The target is Methylated-DNA-[protein]-cysteine S-methyltransferase DNA binding domain-containing protein, from Acidilobus.

Target sequence: MTQRAVEEMVYEAVKRIPRGKVTTYGAIAKALGISPRAVARALSKNPRPIEVPCHRVVMSNGRLGGYSFGGPEAKRRLLESEGVRFDKSGRVLKEHIIRDLSIDKNL

Starting minibinder sequence: DNKELAEFYIRLVERYYRRVLRKIKRKLKKEKSGKKLRSLRKLRRLAKRIIREVEEYKKNKKGKATKKDVRYFRRYALFLRLFAN

All structures and binding effects described here are predicted by computer, not measured in a laboratory.

## Design 1: K42R

Problem: The binder's Lys42, on helix 2, forms a salt bridge with target Glu51 and sits near the like charge of target Arg48. What does arginine do here?

Solution: The replacement is predicted to be beneficial, and this design becomes the baseline. Arg42 keeps the bridge and now rests against Arg48, although binder Arg49 loses its salt bridge to target Glu8. Arginines can stack despite their charges, which may explain the gain.

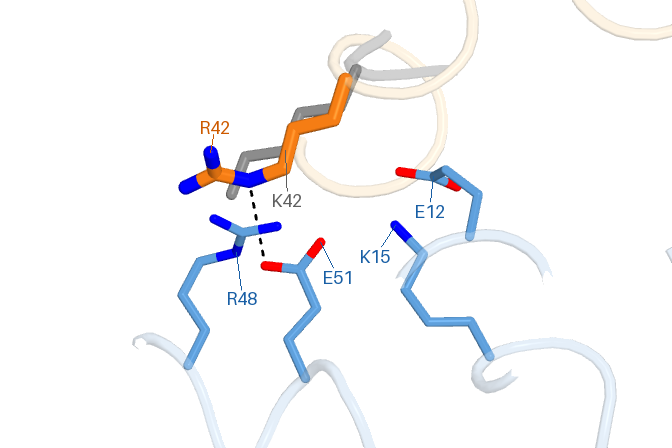
K42R near target Arg48 and Glu51, with the old side chain gray, the new one orange and target residues blue. Each close-up shows one of several predicted models, with close polar atoms joined by dashes; a bond that most other predictions lack is treated as absent in the text.

## Design 2: R49W

Problem: In the baseline, binder Arg49 only grazes target Ala5. How does tryptophan fare in its place?

Solution: Predicted affinity is far lower. The binder no longer settles into a reliable position, perhaps because a bulky, uncharged ring suits the area around target Glu8 poorly.

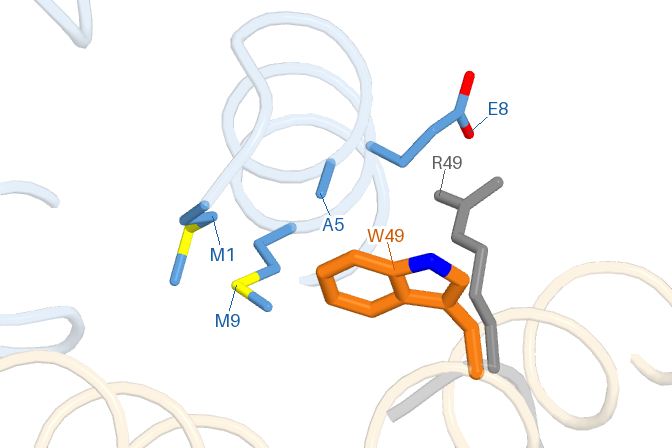
R49W beside target Ala5, Glu8 and Met9.

## Design 3: R42H/Y72F

Problem: Binder Arg42 contacts target Arg48 and Glu51, while Tyr72, on binder helix 3, lies against target Met1. What if they become histidine and phenylalanine?

Solution: The pair is predicted to be strongly deleterious. Phe72 still meets Met1, but His42 trades arginine's contacts for a hydrogen bond to target Glu12. The lost salt bridge is a plausible cause, though neither replacement is tested alone.

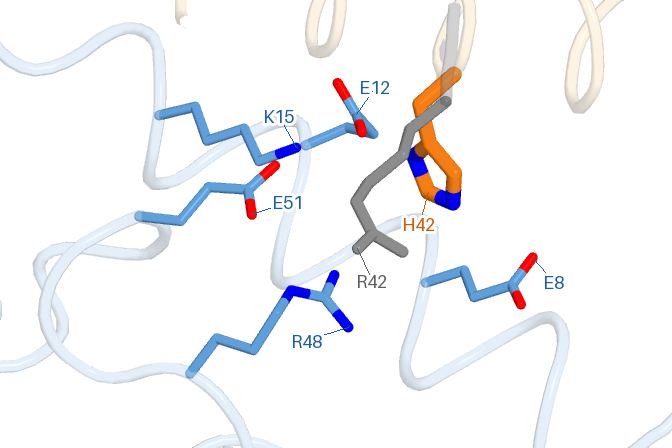
R42H with target Glu12, Arg48 and Glu51.

## Design 4: L43K/F83W

Problem: Binder Leu43 leans on target Glu12, and binder Phe83 on target Glu12, Arg16 and Leu107. What happens with lysine at 43 and tryptophan at 83?

Solution: This design is predicted to bind much more weakly. Lysine could in principle pair with Glu12, but no dependable complex emerges, so contacts cannot show which replacement is responsible.

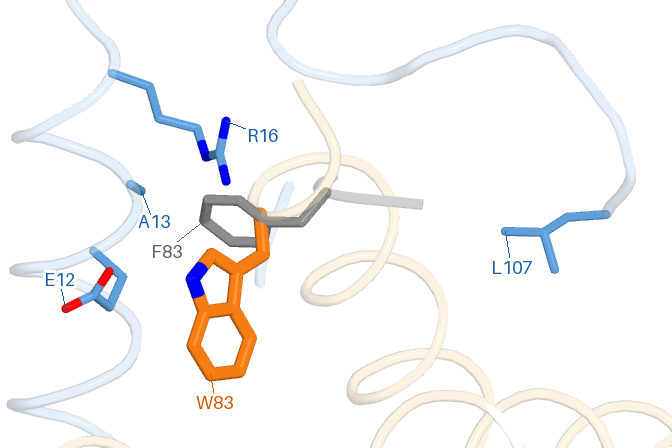
F83W near target Glu12, Arg16 and Leu107.

## Design 5: L82Y

Problem: Binder Leu82 nestles among target Arg16, Ala31 and Leu101, and its backbone hydrogen-bonds to Arg16. How does tyrosine compare?

Solution: It is predicted to be very harmful. The binding arrangement becomes uncertain, possibly because the long, rigid ring overfills the space leucine occupies.

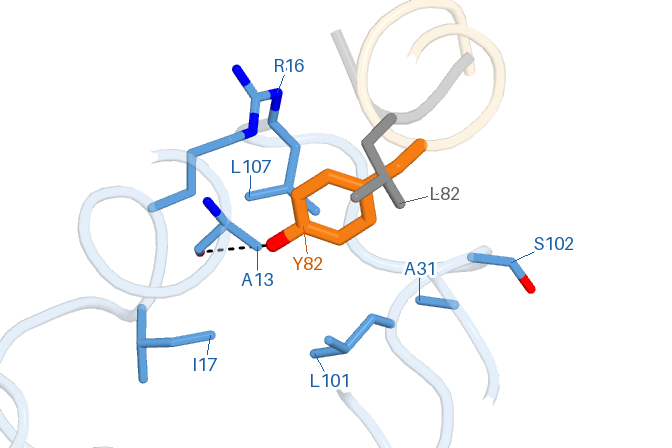
L82Y among target Arg16, Ala31 and Leu101.

## Design 6: L43M

Problem: Leu43, on binder helix 2, sits against target Glu12. What is the effect of methionine, another nonpolar residue of similar size?

Solution: The design is far inferior by the score. With no trustworthy complex to inspect, one can only suspect that leucine's branched shape matters.

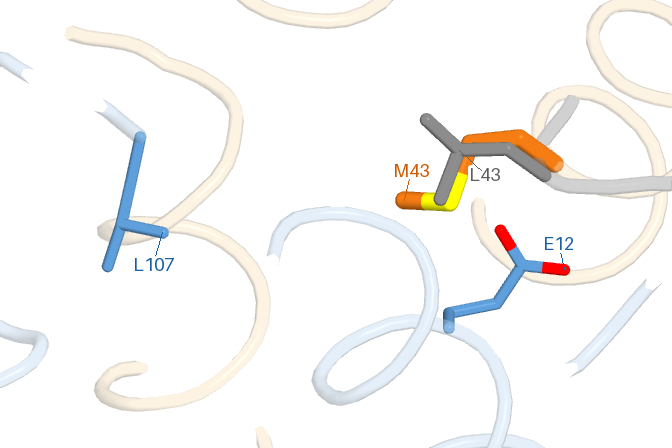
L43M beside target Glu12 and Leu107.

## Design 7: Y72D

Problem: Binder Tyr72 rests on target Met1. What follows when the ring gives way to a short, acidic aspartate?

Solution: Predicted affinity is much higher, and Y72D joins K42R in the baseline. Asp72 still touches Met1 and adds a hydrogen bond to its backbone, while binder Arg49 regains its salt bridge with target Glu8. A carboxylate is a good hydrogen-bond acceptor, which probably suits the start of the target chain.

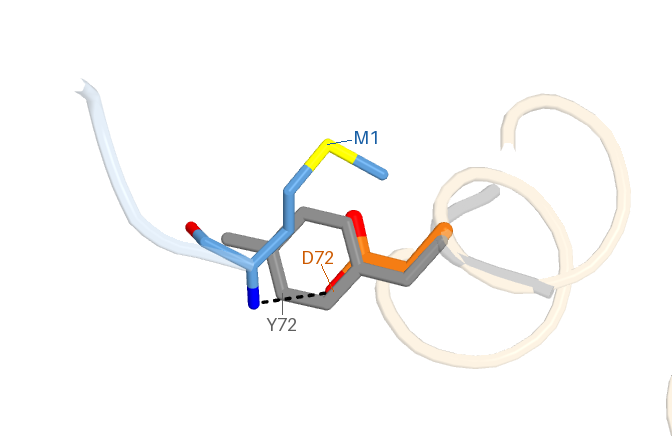
Y72D next to target Met1.

## Design 8: R75K

Problem: Arg75, on binder helix 3, contacts target Met1 and Ile34 and hydrogen-bonds to the backbone of target Gly33. How does lysine, with the same charge, perform?

Solution: The design is predicted to bind more weakly. Lys75 keeps both packing partners but loses the hydrogen bond and gains nothing itself, which is the likely cost. New contacts from binder Leu43 and Phe83 to target Leu107 do not compensate.

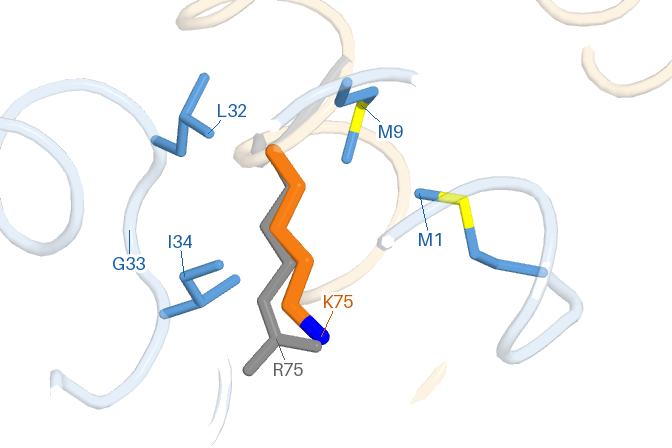
R75K with target Met1, Gly33 and Ile34.

## Design 9: F83Y

Problem: Binder Phe83 now lies against target Glu12 and Arg16. What does adding a hydroxyl to its ring do?

Solution: The replacement is predicted to be deleterious. Tyr83 hydrogen-bonds to the Glu12 backbone and touches target Arg16 and Leu107, but binder Leu82 loses contact with target Ala31. The longer side chain may shift this end of the helix unfavorably.

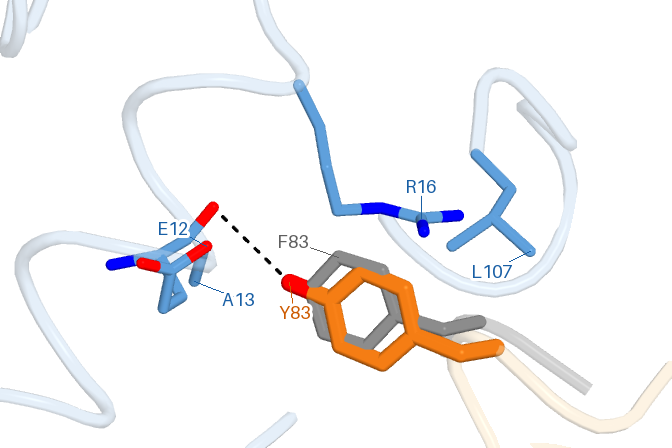
F83Y near target Glu12, Arg16 and Leu107.

## Design 10: E53H

Problem: Glu53, on binder helix 2, just brushes target Met1. What changes with histidine?

Solution: The replacement is predicted to be neutral and is not kept. His53 is equally peripheral, which probably explains the result, although binder Tyr76 loses a contact with target Met9.

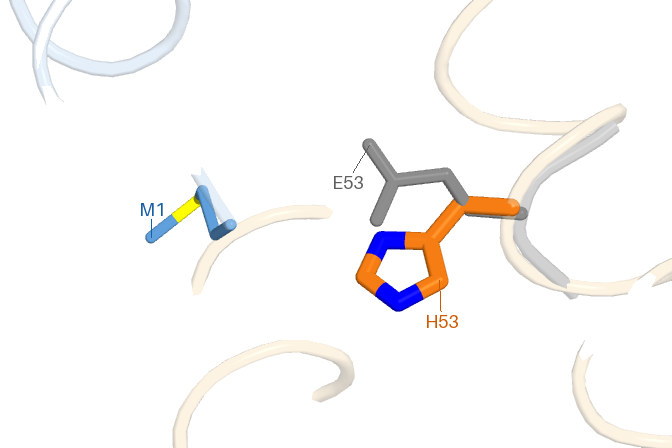
E53H near target Met1.

## Design 11: F83Q

Problem: The ring of binder Phe83 meets target Glu12 and Arg16. What if a flexible, polar glutamine takes over?

Solution: It is predicted to be harmless but no real gain, so Phe83 stays. Gln83 only skims target Glu12, Ala13 and Arg16. Binder Leu82 swaps target Ala31 for Ala13, binder Ser39 gains a backbone hydrogen bond to target Lys15, and binder Lys23 approaches the like-charged Arg16. These shifts may cancel out.

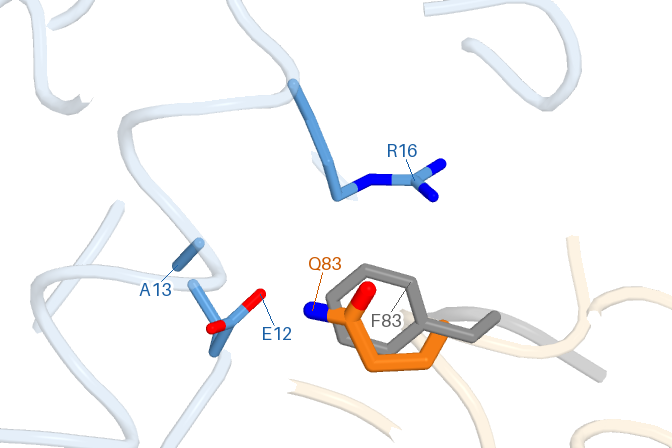
F83Q with target Glu12, Ala13 and Arg16.

## Design 12: L82F

Problem: Binder Leu82 sits between target Arg16, Ala31 and Leu101. How does phenylalanine, a ring without tyrosine's hydroxyl, fare?

Solution: Predicted affinity is far lower, and the binder has no convincing placement. Both aromatic replacements behave alike, suggesting that the trouble is the ring's size or shape.

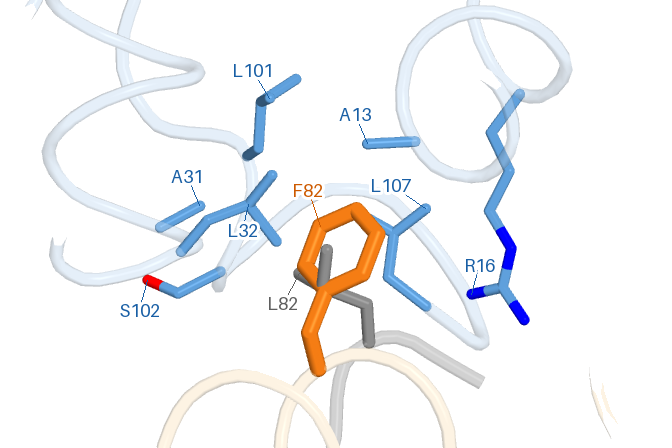
L82F among target Arg16, Ala31 and Leu101.

## Design 13: R42N/R75Y

Problem: Binder Arg42 engages target Arg48 and Glu51, and binder Arg75 engages target Met1, Gly33 and Ile34. What do asparagine and tyrosine do in their places?

Solution: Together they are predicted to be very harmful, leaving the complex poorly defined. Removing polar anchors from two helices at once may be the cause, but the effects cannot be separated.

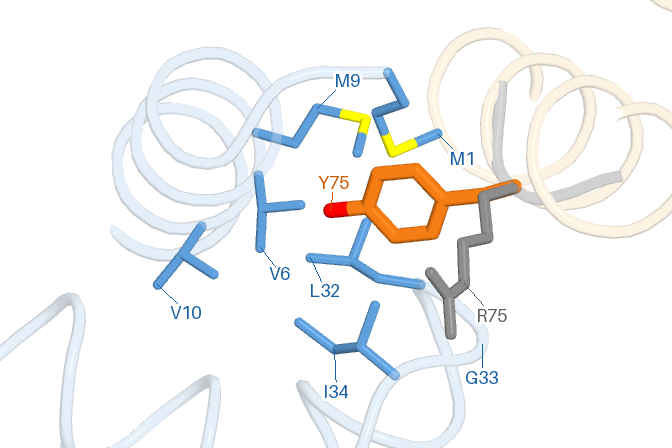
R75Y overlaid on the baseline's pose, near target Met1, Met9, Gly33 and Ile34.

## Design 14: L43H/F79L

Problem: Binder Leu43 touches target Glu12, while binder Phe79 spans target Met9, Glu12 and Leu32. What happens with histidine at 43 and leucine at 79?

Solution: The design is far inferior by the score and yields no reliable contacts. A smaller residue at 79 might leave a gap, but L43M shows that changing position 43 alone can be just as disruptive.

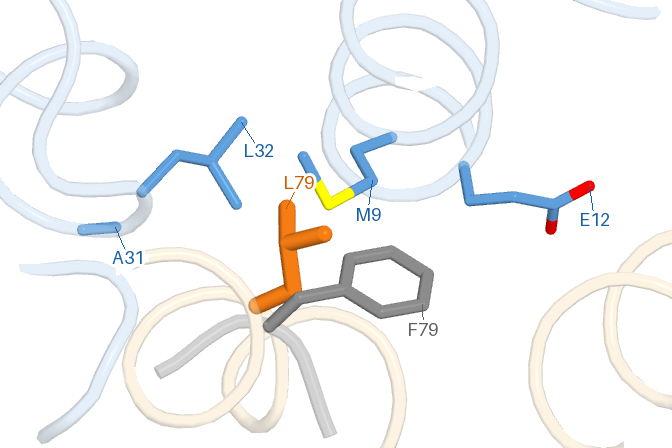
F79L overlaid on the baseline's pose, near target Met9, Glu12 and Leu32.

## Design 15: R75V/L78N

Problem: Binder Arg75 bonds to the backbone of target Gly33 and touches target Met1 and Ile34, while binder Leu78 rests on target Leu32. How do valine and asparagine compare?

Solution: The design is predicted to bind more tightly, and both replacements enter the baseline. Val75 gives up the hydrogen bond but contacts target Met9 as well as Met1 and Ile34. Asn78 stays against Leu32 and hydrogen-bonds to its backbone. The wider nonpolar contact, the new bond or both could account for the gain.

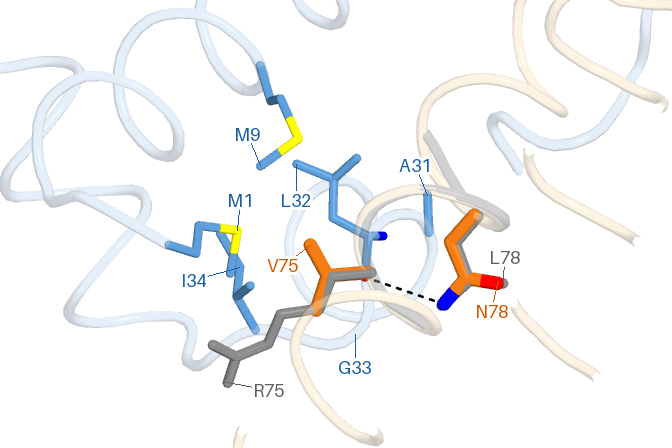
R75V/L78N with target Met1, Met9, Leu32 and Ile34.

## Design 16: V75Q

Problem: Binder Val75 sits among target Met1, Met9 and Ile34. What does the longer, polar glutamine do?

Solution: It is predicted to be strongly deleterious. Gln75 bonds to the backbone of target Gly33 and keeps Ile34, but leaves both methionines. Binder Asp72 also lets go of Met1, and binder Asn78 loses its bond to target Leu32. One recovered hydrogen bond apparently cannot repay these losses.

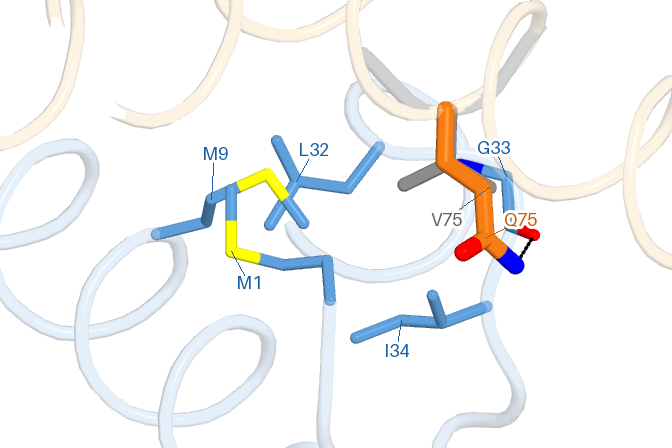
V75Q near target Met1, Met9, Gly33 and Ile34.

## Design 17: V75E

Problem: What if binder Val75, with its contacts to target Met1, Met9 and Ile34, becomes glutamate?

Solution: The design is predicted to bind far more weakly, with no clear docking position. Burying a negative charge among nonpolar side chains is probably costly.

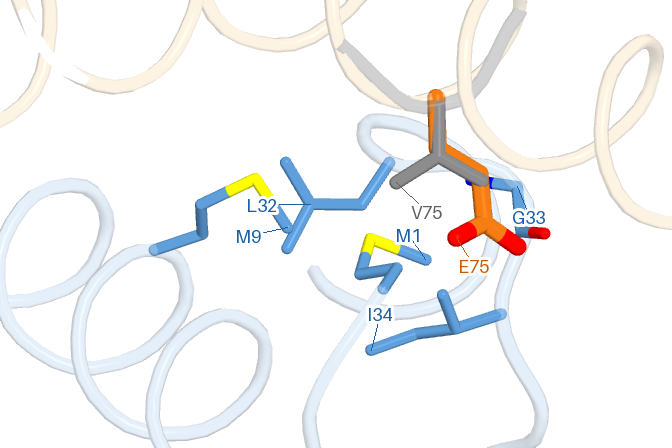
V75E overlaid on the baseline's pose, near target Met1, Met9 and Ile34.

## Design 18: L5Q/L28I

Problem: Leu5 and Leu28, on binder helix 1, make no lasting contact with the target. What is the effect of glutamine and isoleucine there?

Solution: The pair is predicted to be neutral and is not kept. Neither new residue engages the target consistently, which likely explains the result.

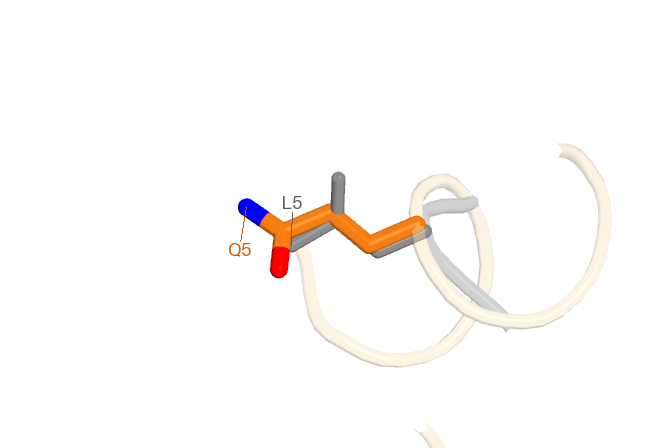
L5Q, with no target residue close enough to draw.

## What this target wants

The best design is design 15, which carries K42R/Y72D/R75V/L78N and has much higher predicted affinity than the start.

Final sequence: DNKELAEFYIRLVERYYRRVLRKIKRKLKKEKSGKKLRSLRRLRRLAKRIIREVEEYKKNKKGKATKKDVRDFRVYANFLRLFAN

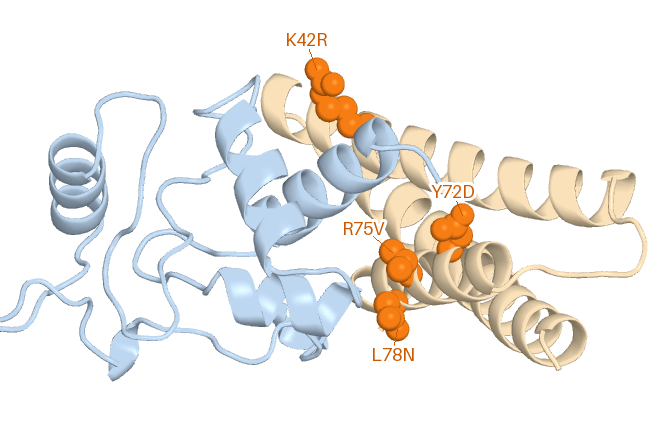
The final complex, with the target pale blue, the binder pale orange and the K42R/Y72D/R75V/L78N side chains as orange spheres.

The predictions favor an interface carried by binder helices 2 and 3. On helix 2, they favor arginines at 42 and 49, paired with target Glu51 and Glu8, and leucine at 43 against target Glu12. Binder Ser39 and Leu46 also make contact, as does Tyr76 on helix 3, but their alternatives are untested.

On helix 3, they favor aspartate at 72 for the backbone of target Met1. They also favor a compact valine at 75, facing target Met1, Met9 and Ile34, combined with asparagine at 78 for the backbone of target Leu32. Binder Phe79 and Leu82 supply nonpolar packing, while position 83 accepts phenylalanine or glutamine.

The predictions argue against tryptophan at 49, aromatic rings at 82, tyrosine at 83, and lysine, glutamine or glutamate at 75. Even a mild replacement such as methionine at 43 is strongly disfavored, so side-chain shape appears to matter alongside chemistry.